Design review of a minibinder against a RelE/StbE family toxin

The site on this bacterial addiction module toxin, a member of the RelE/StbE family, posed a mixed chemical problem. Nonpolar side chains lay among arginines and lysines, whose long, flexible stems end in positive charges. Covering such a surface means displacing water from greasy and charged groups alike. The starting binder had 66 residues, arranged as a leading loop and two helices. All structures and binding outcomes described here came from computational prediction, and none was measured.

Target sequence: MPWGVKLKTGAAKAINKLDKPVRDRIKTFLAQLAEQDNPRINGKALQGKLSAYWRYRVGDYRLICQIQDDELIVLVVELGHRKDVYRDKH

Starting binder sequence: PPPYVDAEGNPYSPEEIEEEEIFEEAIAEFNRFLIRNGIGDEEIPATFSRLFAIFARRLRARRAAQ

Modelled complex:
Amino acid sequence: MPWGVKLKTGAAKAINKLDKPVRDRIKTFLAQLAEQDNPRINGKALQGKLSAYWRYRVGDYRLICQIQDDELIVLVVELGHRKDVYRDKH
Amino acid sequence: PPPYVDAEGNPYSPEEIEEEEIFEEAIAEFNRFLIRNGIGDEEIPATFSRLFAIFARRLRARRAAQ
């Protein structure tokens, strides 16, 4: 049963800013994920209130996805770099 | 137990295992933040930048303590 993959605008912008090899690696992973019967394979659920959200690690990046079972959609919500230590704005 | 692997099947290094442990702690703190601030389900996607900020802060603190 194929899944659709969608990206929130912020996540799409973040992916498009990546160097091409990294961007291609993430896009390949997402395409493969969409072909799985179970998109939760090789991912881990976030705990508590976040049980509909799953994390995946691809190279130096973590993707947060919302799995929408009723729509058969994996929504990419956020992208974060494992070593990118941003300034604390607060 | 079998080695931990990423989404592509690559095994984790010891440094990466430590980072995953810190990320688990960040998730727990983020959950507490959501509960304390009454963040509704529809608002959660807009707040994930906070999860990564918590993770970055915790990682910096762990490295500074070494």

Each candidate was made by mutating the template, meaning the best binder up to that point, and was compared with it.

Candidate 1. Glu20 to Gln, Phe23 to Lys and Glu24 to Asn altered the binder's first helix. Between them, the glutamates had formed salt bridges with target Lys44, Arg55 and Arg62, and the phenylalanine had rested against both arginines. The prediction was that these mutations may render the binder far less potent than the template. No reliable pose emerged. Removing acids and adding a lysine beside a basic patch probably spoiled the charge match, although no single mutation could be blamed.

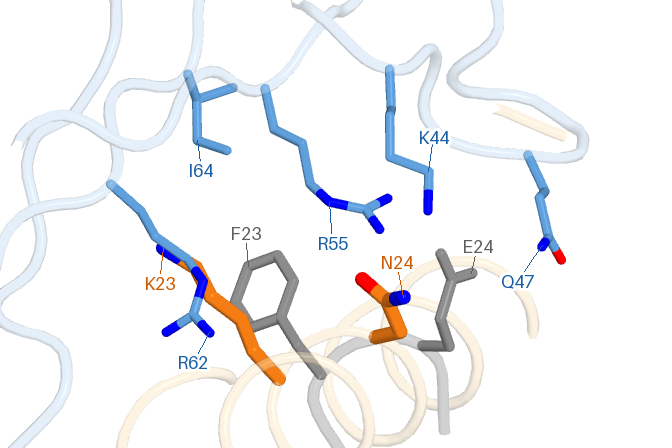
Glu24 to Asn and Phe23 to Lys are overlaid on the earlier pose near target Lys44, Arg55 and Arg62, with old side chains gray, new ones orange and target residues blue. The close-ups each come from a single predicted structure, whose polar contacts are dashed; some don't hold up in repeat predictions, and the text doesn't count them.

Candidate 2. Glu8 to His replaced a loop residue that had paired with target Arg25. This variant was predicted to bind about as well as the template, which was kept. The histidine found no lasting partner, and binder Asp6 and Ala7 lost contacts involving target Arg57 and Phe29. The salt bridge to Arg25 therefore seemed to contribute little.

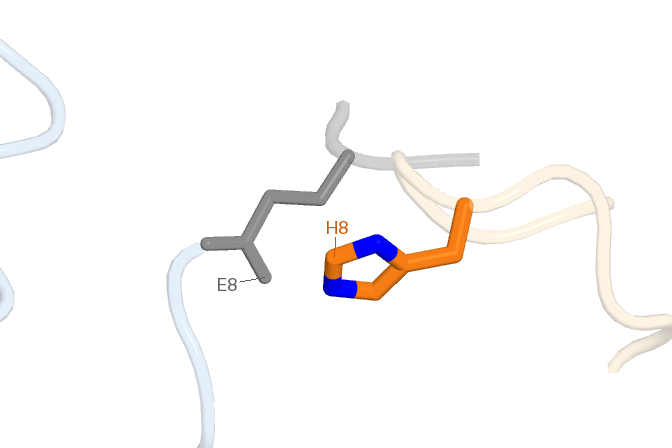
Glu8 to His is shown with the old binder laid onto the new pose, with no target residue near enough to draw.

Candidate 3. Asp41 to Phe changed an acid in the second helix that had formed a salt bridge with target Lys49. Predicted affinity stood far below that of the template. The ring still lay against Lys49, but binder Leu34 no longer did, and the leading loop lost contacts with target Arg57. Nonpolar contact was apparently a poor substitute for the charge pair.

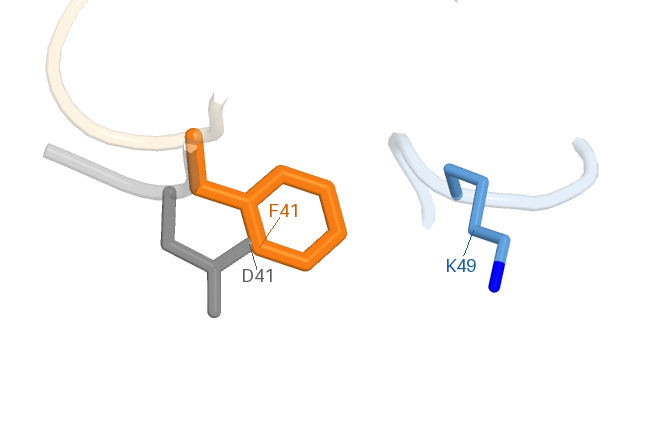
Asp41 to Phe is shown beside target Lys49.

Candidate 4. Asn10 to Glu, Glu20 to Asp and Asn31 to Asp were made together. Asn10 had grazed target Arg25, Glu20 had paired with Arg55 and Arg62, and Asn31 had touched Leu50 while hydrogen bonding to the backbone of Gln47 and Lys49. Modelling suggested that the set may make the binder more potent, and it became the template. Glu10 had no stable contact, Asp20 paired with Arg55, Asp31 bonded to the Lys49 backbone, and binder Ile27 reached target Gln47. Extra negative charge near a basic surface may have helped, but the contributions were not separated.

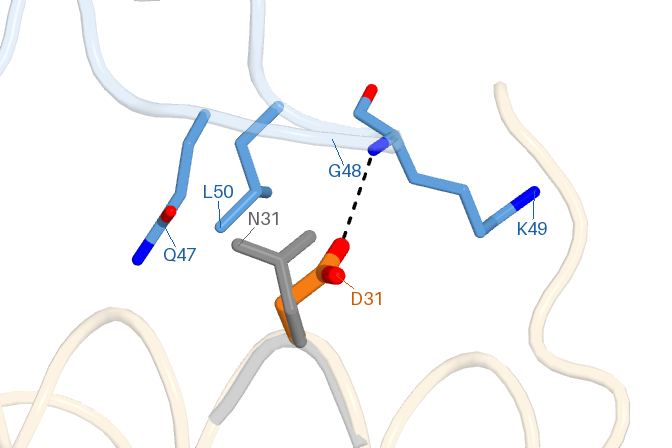
Asn31 to Asp is shown with target Gln47, Gly48, Lys49 and Leu50.

Candidate 5. Ile35 to Val, Ile44 to Val and Phe48 to Leu shortened three side chains. Ile35 had touched target Lys49, Ile44 had met Leu50 and Tyr53, and Phe48 had sat among Leu46, Leu50, Tyr53, Ile64, Val77 and Glu78. The variant was predicted to bind far worse. Val35 kept its contact, but Val44 lost Leu50, and Leu48 fell short of Leu46, Leu50 and Tyr53. Together, the smaller residues probably left the target's hydrophobic patch underfilled.

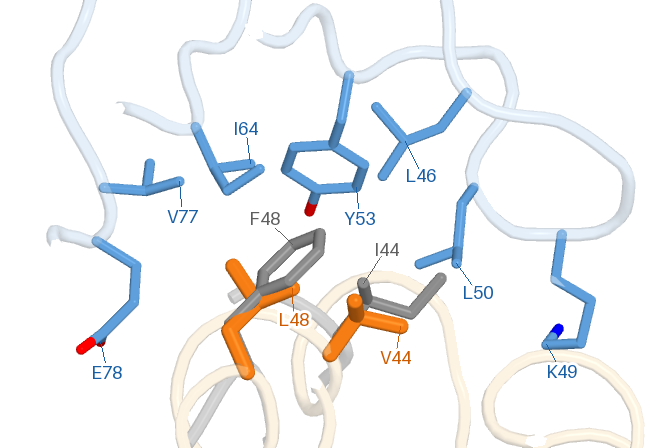
Phe48 to Leu and Ile44 to Val are shown among target Leu46, Leu50, Tyr53, Ile64 and Val77.

Candidate 6. Asp20 to Glu and Asp31 to Asn restored two starting residues, alongside Phe30 to Leu. The aspartates had engaged target Arg55 and the Lys49 backbone, and Phe30 had leaned on Leu50. Computed affinity fell far below the template's, and the binder could not be placed with confidence. Because Glu20 and Asn31 had supported a defined pose in the starting design, suspicion fell on the loss of the ring, though that mutation was never tested alone.

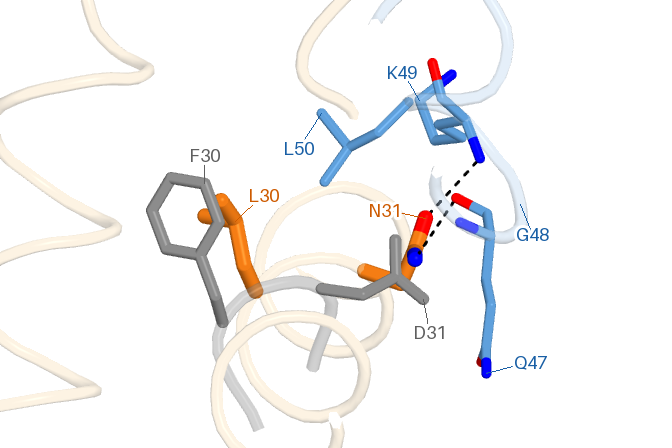
Asp31 to Asn and Phe30 to Leu are shown by the target loop from Gln47 to Leu50.

Candidate 7. Phe52 to Leu replaced a second-helix ring that had spanned target Arg62, Ile64, Glu78, Leu79, Gly80 and Arg87. By prediction, this mutation may leave the binder far less potent than the template. Leucine reached only Glu78. A broad, flat side chain appeared necessary to cover this stretch of the target's strands.

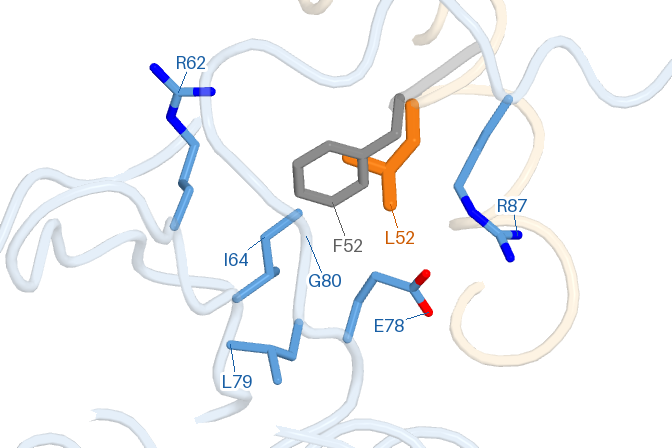
Phe52 to Leu is shown with target Arg62, Ile64, Glu78, Leu79, Gly80 and Arg87.

Candidate 8. Asp31 to Leu exchanged the first-helix residue that had hydrogen bonded to the backbone of target Lys49. Here the modelled result was much weaker binding, with no dependable pose. Leucine resembles aspartate in shape, but its side chain cannot form hydrogen bonds, so it may have left the target's loop backbone without a polar partner.

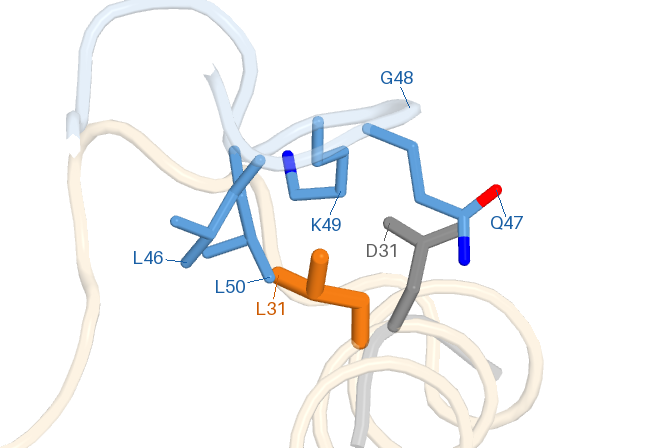
Asp31 to Leu is overlaid on the earlier pose beside target residues Leu46 to Leu50.

Candidate 9. Tyr12 to Asp altered a loop residue that had lain against target Arg57. Expected affinity stood below that of the template. Asp12 formed a salt bridge with Arg57, and binder Tyr4 gained contact with target Lys44 and Arg57, but binder Asp6 and Glu16 both let go of that arginine. The new charge pair may simply have displaced an existing one while sacrificing the ring's packing.

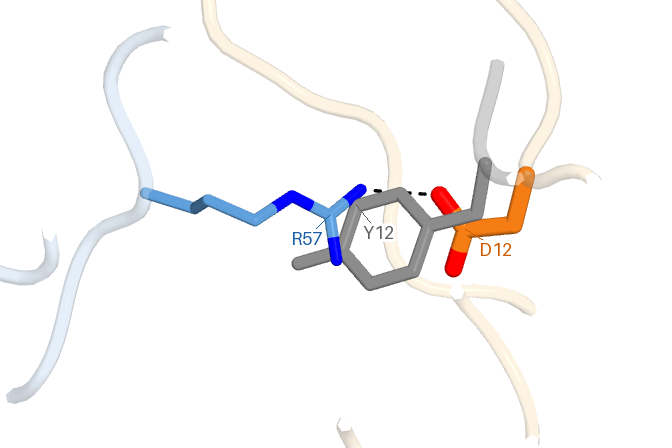
Tyr12 to Asp is shown next to target Arg57.

Candidate 10. Glu8 to Asn, Asp20 to Lys and Ala28 to Thr were combined. Glu8 had paired with target Arg25 and Asp20 with Arg55, while Ala28 had only brushed Gln47. The calculation indicated that these mutations may render the binder far less potent. It yielded no trustworthy pose. A lysine facing the target's arginines was the likeliest cause, since position 8 had earlier tolerated losing its acid, but the other mutations could not be excluded.

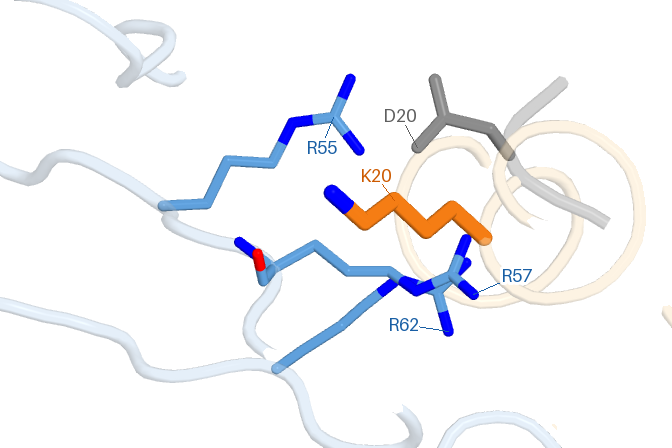
Asp20 to Lys is overlaid on the earlier pose near target Arg55, Arg57 and Arg62.

Candidate 11. Asp31 to Glu and Ile35 to Val accompanied a repeat of Phe52 to Leu. Asp31 and Ile35 had contacted target Lys49, and Phe52 had covered the surface around Ile64. This variant was predicted to bind worse than the template. Glu31 kept the backbone hydrogen bond and also lay against Lys49, Val35 hardly reached that lysine, and Leu52 touched only Glu78 and Arg87. The penalty was milder than for Phe52 to Leu alone, so one or both companion mutations may have partly compensated.

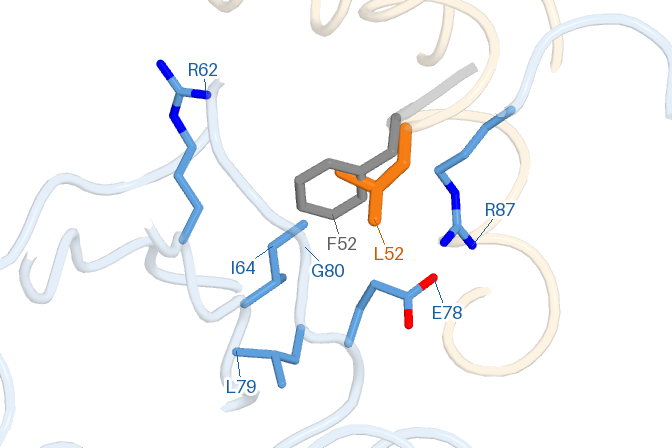
Phe52 to Leu is shown in this candidate near target Arg62, Ile64, Glu78 and Arg87.

Candidate 12. Glu15 to Lys, Leu34 to Thr and Arg60 to Ser involved both helices. Glu15 had paired with target Lys83, Leu34 had rested on Lys49 and Leu50, and Arg60 had hydrogen bonded to the Val85 backbone. Predicted affinity came out below the template's. Lys15 and Ser60 made no persistent contact, Thr34 only skimmed Lys49, and binder Asp41 lost its salt bridge. Several losses around the rim of the site probably added up.

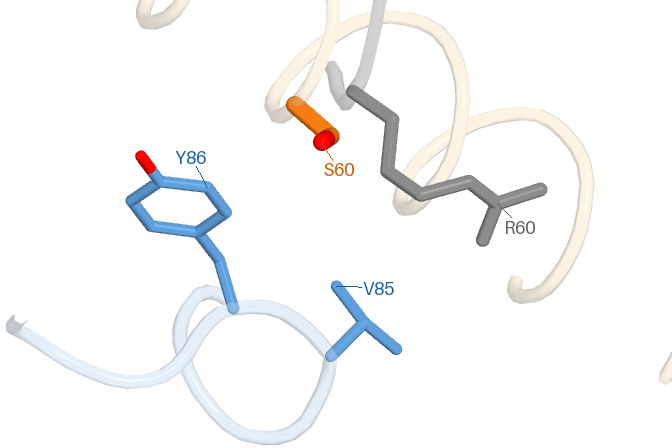
Arg60 to Ser is shown with target Val85 and Tyr86.

Candidate 13. Phe23 to Leu, Ala28 to Glu and Phe52 to Tyr were introduced together. Phe23 had lain on target Arg55 and Arg62, Ala28 had grazed Gln47, and Phe52 had stretched across the strands to Arg87. As modelled, the combination may make the binder less potent. Leu23 and Glu28 kept the same partners, but Tyr52 held only Ile64 and Glu78, and salt bridges from binder Glu15 and Glu16 to target Lys83 and Arg82 disappeared. The added hydroxyl may have shifted the ring, though its effect was not isolated.

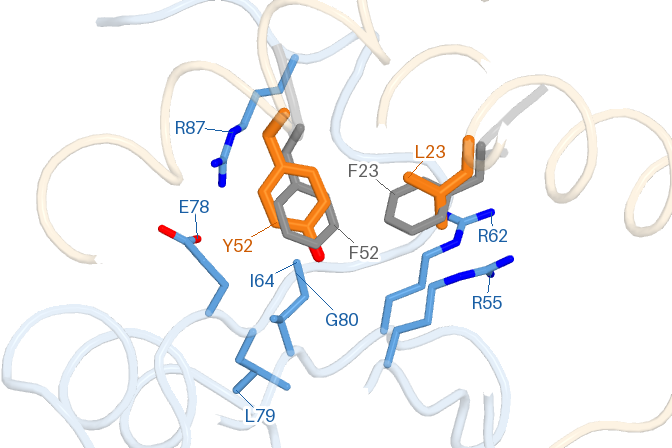
Phe52 to Tyr and Phe23 to Leu are shown with target Arg55, Arg62, Ile64 and Glu78.

Candidate 14. Ile27 to Leu was joined by Leu51 to Arg and Ala53 to Arg. Ile27 had nestled against target Leu46, Gln47 and Arg55, Leu51 had lightly touched Leu46 and Ile64, and Ala53 had met Asp88. The predicted verdict was far weaker binding, and no pose was secure enough to interpret. Two more arginines plausibly clashed with the target's positive charge, one of them beside nonpolar residues, and the altered branching at position 27 may also have mattered.

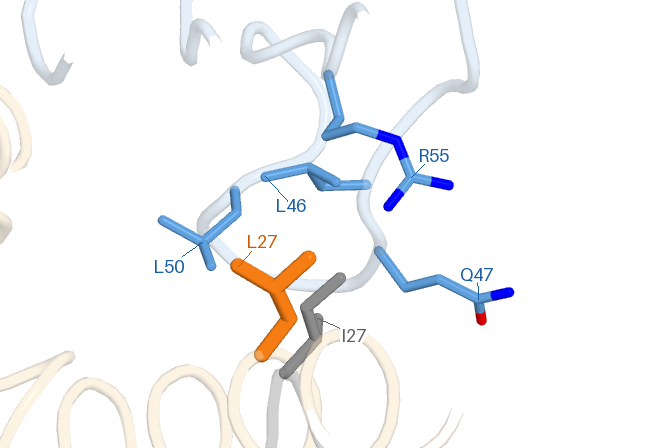
Ile27 to Leu is shown among target Leu46, Gln47, Leu50 and Arg55.

Candidate 15. Phe23 to Glu, Pro45 to Ala and Ser49 to Tyr came as a set. Phe23 had covered target Arg55 and Arg62, Pro45 had touched Lys8 and Tyr53, and Ser49 had just reached Glu78 and Arg87. Computed affinity stood far below that of the template, and the binder's placement was uncertain. Lost packing or crowding by the tyrosine could have been responsible. An extra acid near the arginines was evidently not enough to offset the damage.

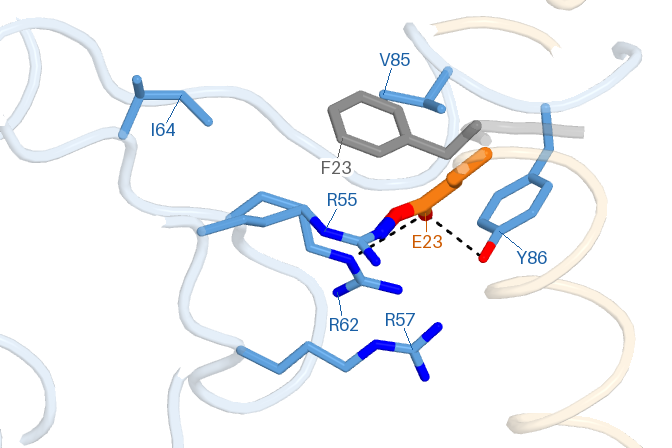
Phe23 to Glu is shown near target Arg55, Arg57, Arg62 and Ile64.

Candidate 16. Leu34 to Ile moved the branch point of a first-helix side chain that had touched target Lys49 and Leu50. The prediction was that it may render the binder more potent, and this candidate became the template. Ile34 contacted only Lys49, while binder Ile35 lost Lys49 and binder Phe48 lost Leu50. These contacts did not explain the gain.

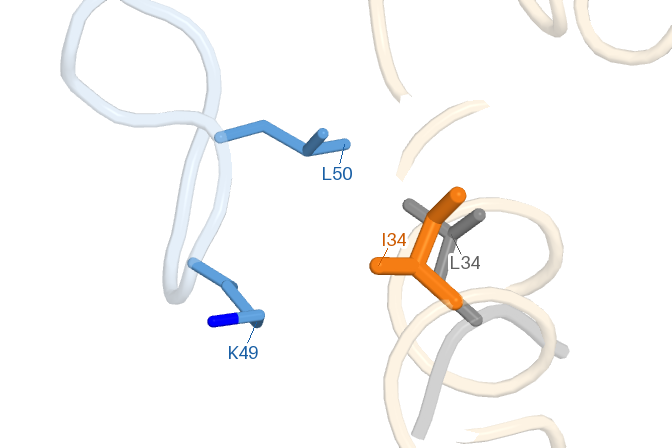
Leu34 to Ile is shown beside target Lys49 and Leu50.

Candidate 17. Glu15 to Arg reversed the charge of a first-helix residue that had paired with target Lys83. This variant was expected to bind far worse than the template. Arg15 had no steady partner, and although binder Phe55 gained target Arg62, Phe52 and Ala53 lost target Arg87 and Asp88. Repulsion from target Arg82 and Lys83 was a likely reason, consistent with the lysine tried here in candidate 12.

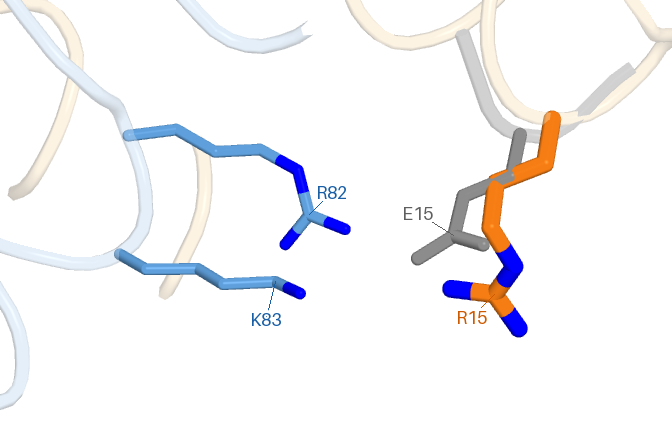
Glu15 to Arg is shown with target Arg82 and Lys83.

Candidate 18. Phe23 to Tyr added a hydroxyl to the ring that had rested on target Arg55 and Arg62. Predicted affinity lay far below the template's. Tyrosine still touched both arginines, but binder Asp20 lost the salt bridge to Arg62 that it had in this template, and binder Leu51 and Ala56 parted from target Ile64 and Arg87. The hydroxyl may have been hard to accommodate without disturbing its neighbours.

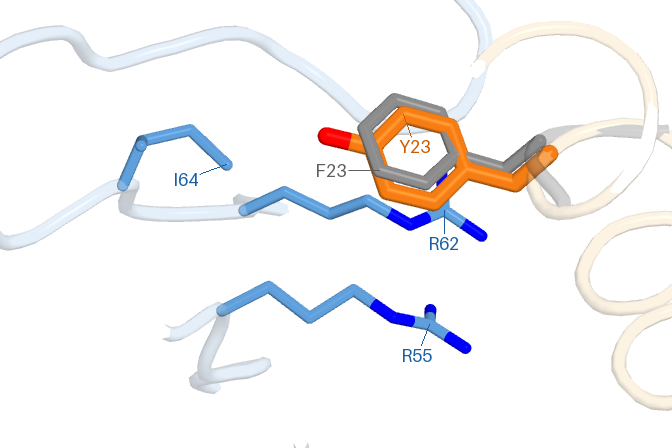
Phe23 to Tyr is shown with target Arg55, Arg62 and Ile64.

The best design overall was candidate 16, which carried Asn10 to Glu, Glu20 to Asp, Asn31 to Asp and Leu34 to Ile. It was predicted to bind far better than the starting design, and its interface was modelled with confidence.

Final binder sequence: PPPYVDAEGEPYSPEEIEEDEIFEEAIAEFDRFIIRNGIGDEEIPATFSRLFAIFARRLRARRAAQ

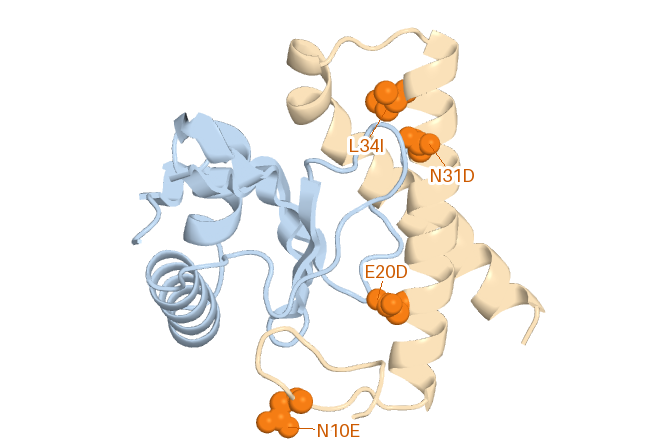
The whole final complex is shown with the target pale blue, the binder pale orange and the side chains that differ from the start as orange spheres.

The predictions favored a nonpolar centre bordered by acids. At the centre, binder Phe52 covered the target's strands around Ile64, and Phe23 lay against target Arg55 and Arg62. Single mutations supported phenylalanine at both positions. Binder Ile27, Phe30, Ile44 and Phe48 covered the patch formed by target Leu46, Leu50 and Tyr53, although the case for keeping them rested on combined mutations. Nearby, isoleucine was preferred to leucine at binder position 34.

Around that centre, the predictions favored acids at binder positions 15, 20 and 41, facing target Lys83, Arg55 and Lys49 respectively, and a hydrogen bond acceptor at position 31 for the Lys49 backbone. Binder Glu16, Glu19 and Glu24 supplied further salt bridges, whereas that of Glu8 appeared dispensable. The changes to avoid, on this computed evidence, were placing positive charges opposite the basic patches, shrinking or hydroxylating the central rings, and trading a ring that already lay against an arginine for another acid.